# A nanobody against a four-helix bundle protein from Katanobacteria

Target sequence: MLSRQDQLVERLTKFALDCANLLKSLSLTEQNKIYGKQLVRSSSSIGANYVEATVASSKKEFANCVNIARREAKESLYWLNLLRKVSNSTDFIDLVDESEQILRILSAMVKTSKLE

Starting nanobody sequence: QVQLQESGGGSVQAGGSLTLSCAASGYTLEDRVIGWFRQAPGKENEGVAAIIIFVDYTTYADSVKGRFTISRDNAKDTVYLRMNSLKPEDTAIYYCASFSIRSRDLDEWEYWGQGTQVTVSS

Backbone model:
Amino acid sequence: MLSRQDQLVERLTKFALDCANLLKSLSLTEQNKIYGKQLVRSSSSIGANYVEATVASSKKEFANCVNIARREAKESLYWLNLLRKVSNSTDFIDLVDESEQILRILSAMVKTSKLE
Amino acid sequence: QVQLQESGGGSVQAGGSLTLSCAASGYTLEDRVIGWFRQAPGKENEGVAAIIIFVDYTTYADSVKGRFTISRDNAKDTVYLRMNSLKPEDTAIYYCASFSIRSRDLDEWEYWGQGTQVTVSS
């Protein structure tokens, strides 16, 4: 049984892979190539930064790492919305919703990690 | 609608223990963050501990770390604050508060309980 921390890492990994897989289905327009490359980078960085947070040695270090992951989630949401608009595709709706949920989870972690 | 009710407050001598309860109703458990706050006379309200329910993430103020433990019941309606090695400085009204991760304003604690008094005598 995975810990809840490991469950979140798995969820973030799945999100990044789903983004990459959806991009494989897009036509190879210049816009799709440019925005897609940005999405691949930002969506995979969410999990990478969260993993760094899980091994943080202080509360401040944890908060900093999660905040970086939060910013990558917000950037991913931006690229997903651009790709949705230029592709005029409903295939992005679930990923946009998941990106928003991830953003809200990470934001709550930043907020509660600053508890004083 | 969300309603929060604290209980378990009281008087105890320094070094003693108390467990506070926060009973909640009217929310989807997996969407909630529950926090404990306290306010001593003449002081600002300060955060003590919080739990993000659906990832089971807990955090503590430095002043209580190692002495206080936030937890929840597996039945999911109640969050606890177990307070050990209590000091006179822990004397305060303790409040539980909640917000939903689905709330549009994540900078706000949306719902607050009425508070429960904890008094620690030397």

The target was a four-helix bundle protein from Katanobacteria, possibly one domain of a longer chain. The site ran along its last helix, from Arg104 to Thr112, and onto the tail at Leu115 and Glu116, with Arg4, Lys59 and Phe62 at the margins. Nonpolar Ile105, Ala108 and Met109 lay among positively charged side chains. The nanobody met this face with its CDR2 and CDR3 loops and part of its framework.

All structures and effects described here were predicted by computer, and none was measured. Residues are numbered sequentially along each chain, without an antibody numbering scheme. From here on, target residues are labeled as such, and all others belong to the nanobody. Each trial was compared with the parent sequence, meaning the best design up to that point.

## CDR2 and its CDR3 neighbors

The first trial was Tyr57→Asn, which replaced a CDR2 ring resting against target Phe62 and Met109. In the prediction, the edit seemed to leave affinity intact, and the parent sequence stayed. Asn57 still touched target Met109 but no longer reached target Phe62, while Ile52 picked up target Thr112. The ring was apparently dispensable.

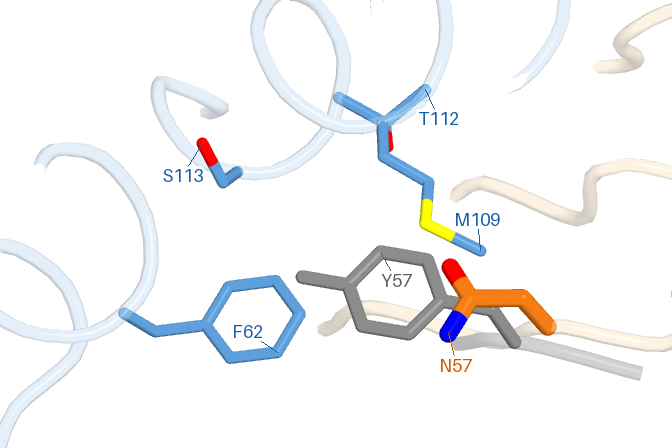
Tyr57→Asn near target Phe62, Met109 and Thr112, with the old side chain in gray, the new one in orange and target residues in blue. Throughout, dashed lines are the polar contacts of just the one model drawn; only those that persist from model to model count as bonds in the text.

Ala50→Phe enlarged a CDR2 residue whose methyl group sat against target Thr112. Binding-wise, the variant was predicted to be severely impaired, and it was dropped. No reliable placement on the target emerged. A spot already in contact through one methyl group probably had no room for a ring.

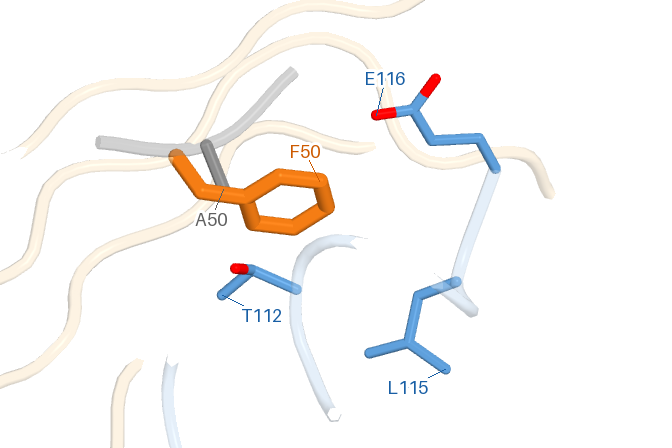
Ala50→Phe beside target Thr112, Leu115 and Glu116.

Ser103→Ala removed the hydroxyl from a CDR3 residue whose backbone hydrogen-bonded to target Arg104. What this did to predicted binding was leave it about as it was, so serine stayed. Ala103 made no consistent contact, suggesting that the bond had contributed little.

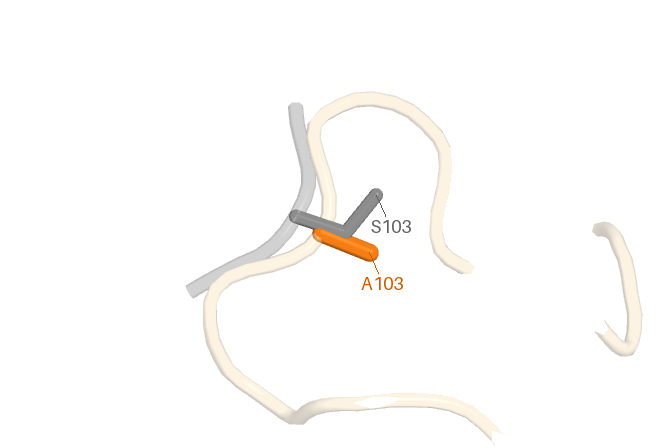
Ser103→Ala, with no target residue close enough to be drawn.

Asp56→Gln/Tyr57→Met/Thr59→Glu changed a stretch of CDR2. Asp56 had formed a salt bridge with target Arg4, Tyr57 had touched target Phe62 and Met109, and Thr59 had leaned on target Thr112. When the trio was modeled, the complex was destabilized, and the edits were discarded. Gln56 touched target Arg4 without pairing charges, Met57 kept only target Met109, and Ser103 lost its backbone bond. Glu59 gained a salt bridge to target Lys59 and broader packing. Those gains evidently did not cover the costs, though no single edit could be blamed.

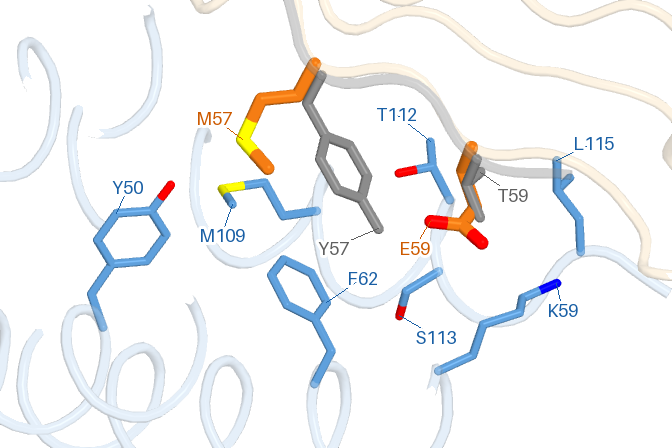
Thr59→Glu and Tyr57→Met among target Lys59, Phe62, Met109, Thr112 and Leu115.

Asp56→Gly/Tyr57→Ser/Arg104→Pro altered the salt bridge to target Arg4, the ring on target Phe62 and Met109, and a CDR3 arginine that grazed the target's own Arg104. The combination seemed to diminish predicted affinity and was not kept. The nanobody could not be placed with confidence, so any reason was tentative. Glycine loosens a backbone and proline restricts it, and either might have compounded the loss of the acidic group.

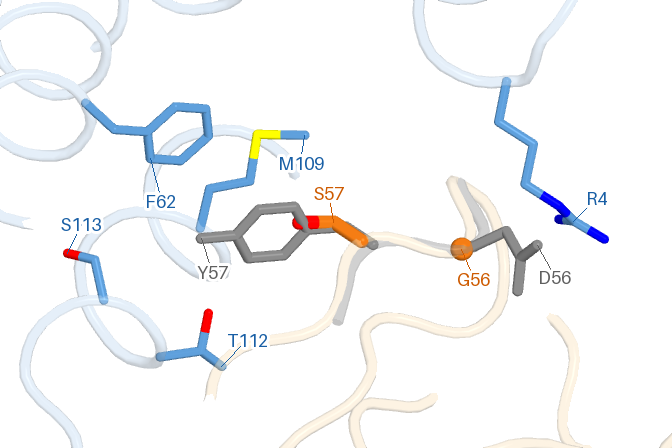
Tyr57→Ser and Asp56→Gly near target Arg4, Phe62 and Met109.

## CDR3 and the stretch from target Gln101 to Lys111

Leu106→Asn put a polar side chain on a residue whose backbone hydrogen-bonded to target Lys111. In modeled binding, the variant was essentially unchanged, and leucine stayed. Asn106 only brushed target Ser107 and Lys111, Ser103 lost its backbone bond, and Trp109 came off target Lys111. The contacts did not explain why these losses cost so little.

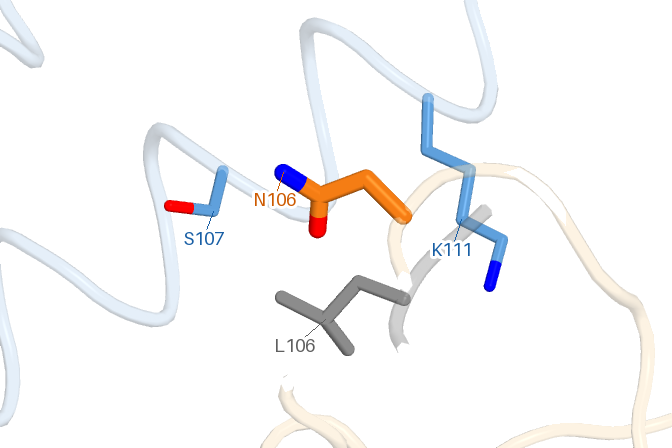
Leu106→Asn beside target Ser107 and Lys111, with the old nanobody laid onto the new placement.

Ser103→Thr added a methyl group to the serine whose backbone bonded to target Arg104. The edit was predicted to leave binding as it was, and it was not adopted. Like alanine, threonine found no lasting partner, which again suggested a peripheral position.

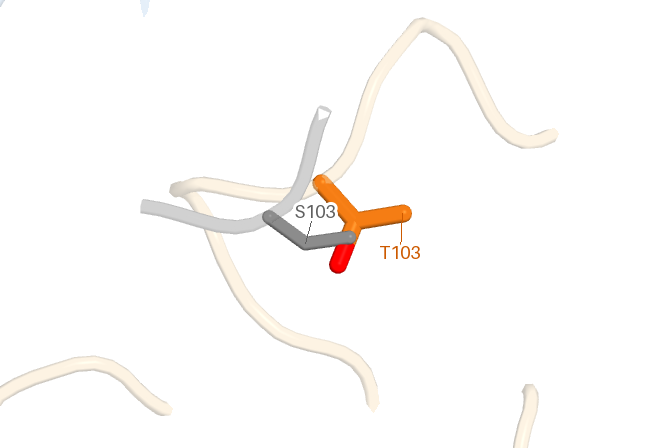
Ser103→Thr, with no target residue within drawing range.

Arg102→Gln neutralized a CDR3 side chain that had only skimmed target Gln101 and Arg104. When it was modeled, the complex was stabilized, and the variant became the parent sequence. Gln102 hydrogen-bonded to target Gln101. Elsewhere, Glu30 formed a salt bridge with target Arg4, and Val33 and Ile52 met target Thr112, while Ala50, Ile52 and Tyr57 each gave up some packing. The likely benefit was twofold: an amide suited the target's glutamine, and a positive charge no longer sat beside the target's arginine.

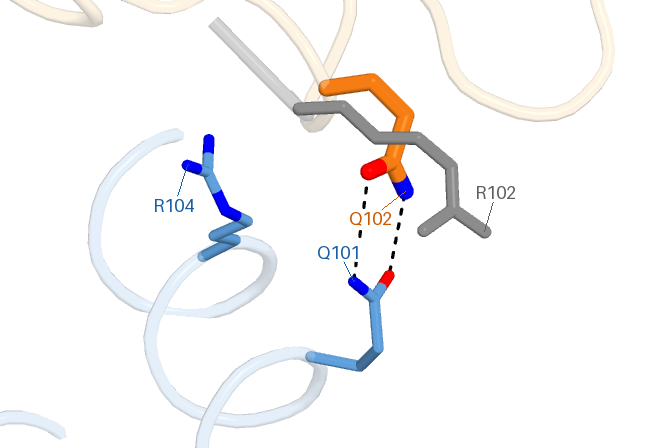
Arg102→Gln facing target Gln101 and Arg104.

Phe54→Ser/Tyr57→Pro/Leu106→Trp involved both loops. In the new parent sequence, Phe54 covered target Ile105 and Met109, Tyr57 touched target Phe62, and Leu106 lay against target Arg104 with its backbone bonded to target Lys111. Together the edits seemed to lower predicted affinity, and they were set aside. Ser54 scarcely reached target Ile105, Pro57 touched target Met109, and Trp106 added target Ser107 to the leucine's contacts. Ala50, Ile52 and Val55 gained packing, Val33 and Thr59 lost some, and the Glu30 salt bridge broke. Proline may have strained CDR2 at position 57, but the trial could not separate the causes.

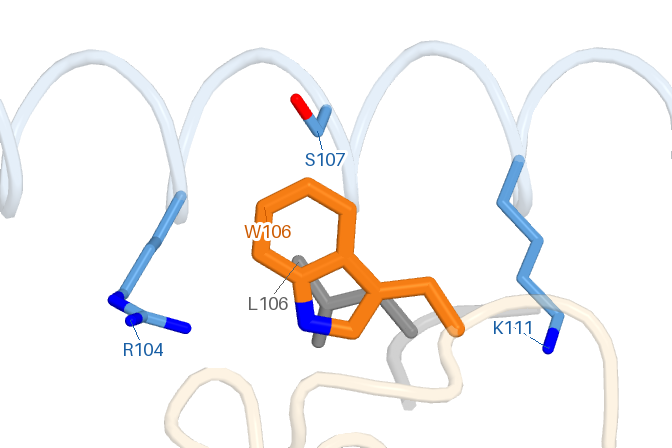
Leu106→Trp alongside target Arg104, Ser107 and Lys111.

Ile101→Leu moved a side-chain branch in CDR3. Ile101 had nestled against target Arg104 and Ile105, and its backbone had bonded to that arginine. Binding-wise, the variant was computed to be impaired, so isoleucine stayed. Leu101 retained only target Ile105, and both salt bridges to target Arg4, from Glu30 and Asp56, disappeared despite some added CDR2 packing. The two residues are equal in size, so isoleucine's branch close to the backbone probably helped position the loop.

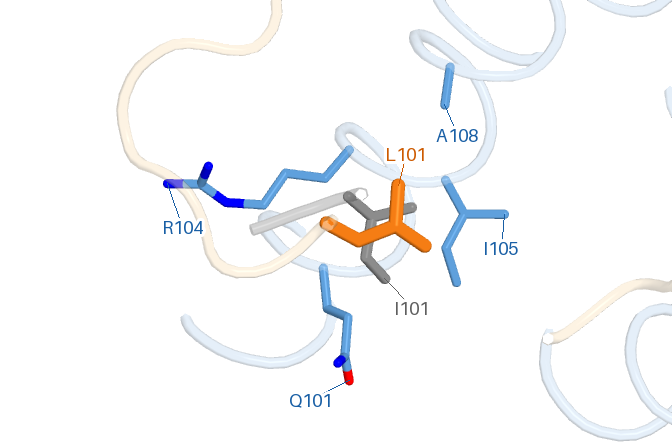
Ile101→Leu near target Gln101, Arg104, Ile105 and Ala108.

Ile53→Val/Asp56→Gly/Gln102→Arg changed three residues with polar contacts: the Ile53 backbone bond and Asp56 salt bridge to target Arg4, and the Gln102 bond to target Gln101. What the set did to predicted binding was weaken it greatly, and it was rejected. All three contacts dwindled to glancing ones, and Ile101 and Glu108 also lost CDR3 contacts. Restoring arginine undid an edit that had helped on its own, and removing the aspartate plausibly added to the damage.

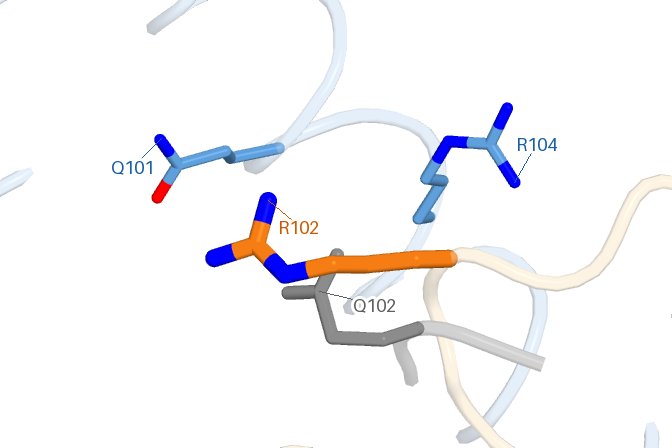
Gln102→Arg next to target Gln101 and Arg104.

## The loops around target Ile105, Met109 and Thr112

Phe54→Pro replaced the CDR2 ring lying on target Ile105 and Met109. When this edit was modeled, the complex was stabilized, and Pro54 joined Gln102 in the parent sequence. Proline made no steady contact of its own. Val55 settled onto target Ile105, Ala50 onto target Thr112 and Ile52 onto target Ala108, while Glu30, Val33 and Thr59 lost contacts. The same shifts had appeared in the unsuccessful variant containing Ser54, so they could not explain the gain alone. Proline may have held the loop in a favorable shape.

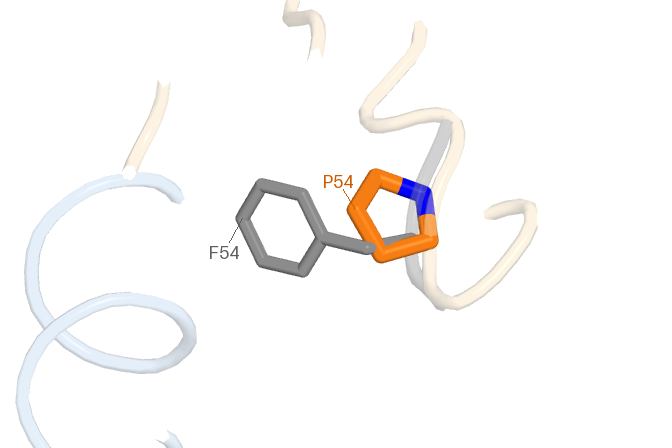
Phe54→Pro, with the old nanobody laid onto the new placement and no target residue near enough to be drawn.

Ala50→Thr/Ile52→Phe/Asp107→Glu enlarged three side chains. Ala50 had touched target Thr112, Ile52 had spanned target Ala108, Met109 and Thr112, and the Asp107 backbone had bonded to target Lys111. The combination seemed to diminish predicted affinity sharply and was dropped. Glu107 kept the backbone bond, but Thr50 made only faint contact and Phe52 exchanged target Thr112 for target Ile105. Val55 moved to target Gln5 and Leu8, Phe37 left target Leu115, and Tyr57 left target Met109. Crowding at positions 50 and 52 was a likely cause, consistent with Ala50→Phe, although neither edit was isolated.

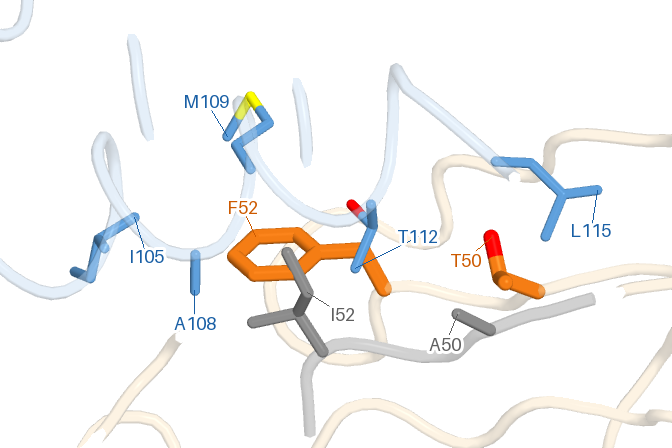
Ile52→Phe and Ala50→Thr against target Ile105, Ala108, Met109, Thr112 and Leu115.

Leu106→Ile reshaped the residue whose backbone held target Lys111. Binding-wise, the variant was predicted to be about unchanged, and the parent sequence stood. Ile106 preserved the bond and added packing on target Ser107. With asparagine also tolerated, the side chain here appeared to matter little on its own.

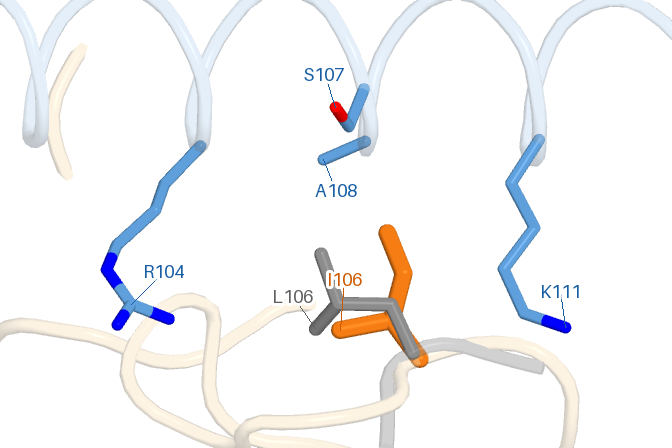
Leu106→Ile near target Arg104, Ser107, Ala108 and Lys111.

Ile53→Val/Tyr57→Ile/Leu106→Ile came next. In this parent sequence, Ile53 had no stable contact, Tyr57 rested on target Phe62 and Met109, and the Leu106 backbone bonded to target Lys111. What these edits did to modeled binding was strengthen it, and all three were carried forward. Val53 stayed clear of the target, while Ile57 bridged target Arg4, Leu8 and Met109. Ile106 kept its bond and packed against target Ser107 and Lys111, and Gln102 gained a bond to target Arg104 as Ser103 lost one. Because Leu106→Ile alone had been neutral, the new nonpolar packing of Ile57 was an attractive explanation, but the gain belonged to the set.

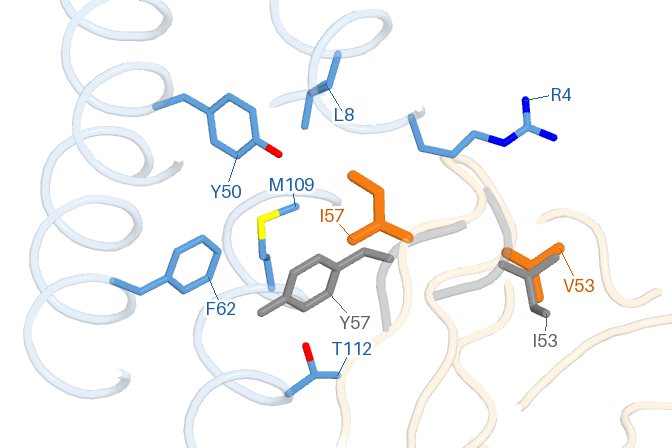
Tyr57→Ile and Ile53→Val, with target Arg4, Leu8, Phe62 and Met109 among the residues drawn.

Val55→Ala trimmed the CDR2 side chain lying on target Ile105. When it was modeled, the complex was strongly destabilized, so valine stayed. Ala55 still touched target Ile105, and the only packing lost was that of Ile106 on target Lys111. These changes did not account for so large an effect. Valine's branches may have buried more of the nonpolar patch or supported the turn after Pro54.

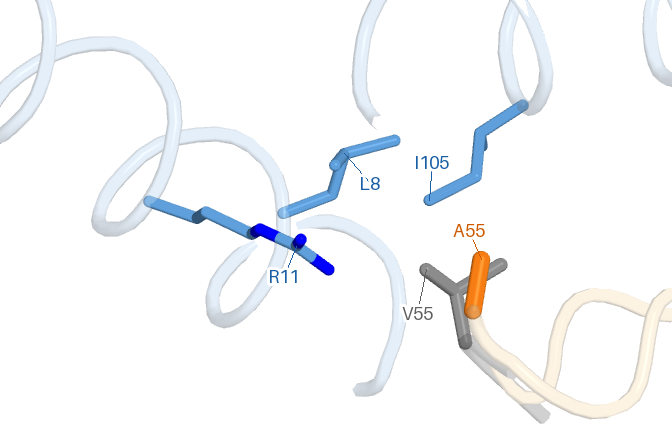
Val55→Ala near target Leu8, Arg11 and Ile105.

Ile52→Gly removed the side chain spanning target Ala108, Met109 and Thr112. The edit seemed to diminish predicted affinity drastically and was discarded. Gly52 hardly reached target Thr112, and the nanobody shifted. Phe37, Ala50 and Val55 lost their usual partners, and new contacts from Val33, Pro54 and Val55 did not compensate. Ile52 probably acted as a central anchor that kept its neighbors aligned.

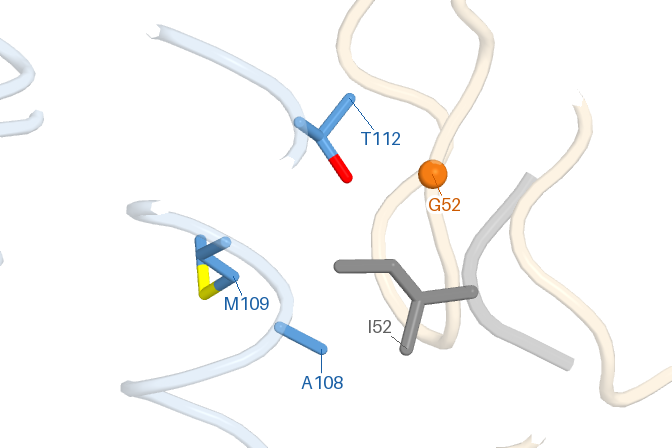
Ile52→Gly opposite target Ala108, Met109 and Thr112.

## The CDR3 rim and CDR1

Ser103→Gly stripped a residue that by then only grazed target Arg104. In terms of predicted binding, the variant was unchanged, and serine stayed. The Gly103 backbone bonded to target Arg104, while Gln102 lost its bond to that residue and Ile106 lost packing on target Lys111. This looked like an even trade at a position that had also accepted alanine and threonine.

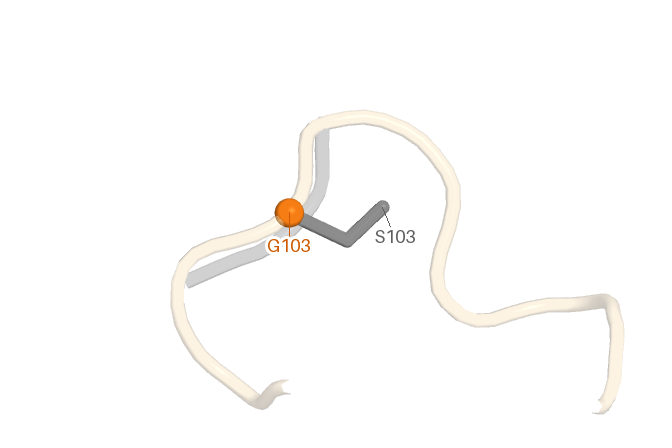
Ser103→Gly, with no target residue close enough to show.

Val33→Leu lengthened a CDR1 side chain that lightly touched target Ala108 and Thr112. What this did to computed binding was weaken it greatly, and valine was retained. Leu33 pressed on target Lys111 and Thr112, and Gln102 gained packing on target Arg104. However, Ile52 lost target Thr112, Phe99 lost target Ala108, and Ile101 lost its backbone bond to target Arg104. The longer side chain probably won its contacts by displacing more valuable ones.

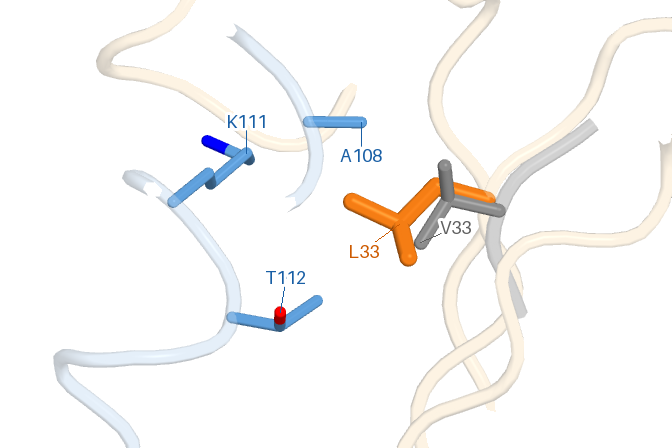
Val33→Leu beside target Ala108, Lys111 and Thr112.

## The interface as a whole

The best design carried Ile53→Val/Phe54→Pro/Tyr57→Ile/Arg102→Gln/Leu106→Ile. It was predicted to bind far better than the starting nanobody, with a confidently modeled interface.

Final nanobody sequence: QVQLQESGGGSVQAGGSLTLSCAASGYTLEDRVIGWFRQAPGKENEGVAAIIVPVDITTYADSVKGRFTISRDNAKDTVYLRMNSLKPEDTAIYYCASFSIQSRDIDEWEYWGQGTQVTVSS

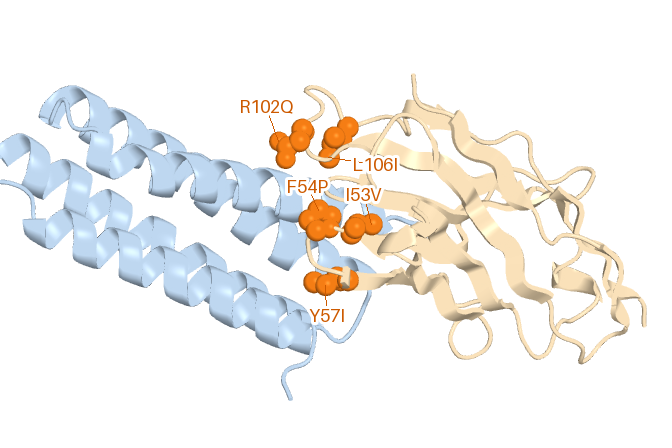
The whole final complex, with the target in pale blue, the nanobody in pale orange and the side chains that differ from the start as orange spheres.

The predictions favored closely fitted aliphatic side chains over the target's nonpolar patch: Ile52 on target Ala108, Met109 and Thr112, and Val55 on target Ile105. Shrinking either was costly, as was enlarging Ala50 or Val33 near target Thr112. Proline suited position 54, probably through loop shape, and Ile57 extended the packing to target Leu8 as part of a favorable set.

Around that patch, the predictions favored neutral or acidic partners for the target's positive charges. Gln102 bonded to target Gln101 and Arg104, and Ile101 supported it against the same arginine. Asp56 paired with target Arg4, and every variant lacking it fared worse, although all carried other edits. Phe99, Trp109 and the backbones of Ile106 and Asp107 held target Lys111. In the framework, Phe37 covered target Leu115, the Gly47 backbone bonded to target Glu116, and Tyr60 and Asp62 engaged target Lys59, though none of these was varied. Positions 103 and 106 tolerated several side chains. The changes to avoid, according to the predictions, were arginine at 102, leucine at 101, added bulk at 33 or 50, and lost bulk at 52 or 55.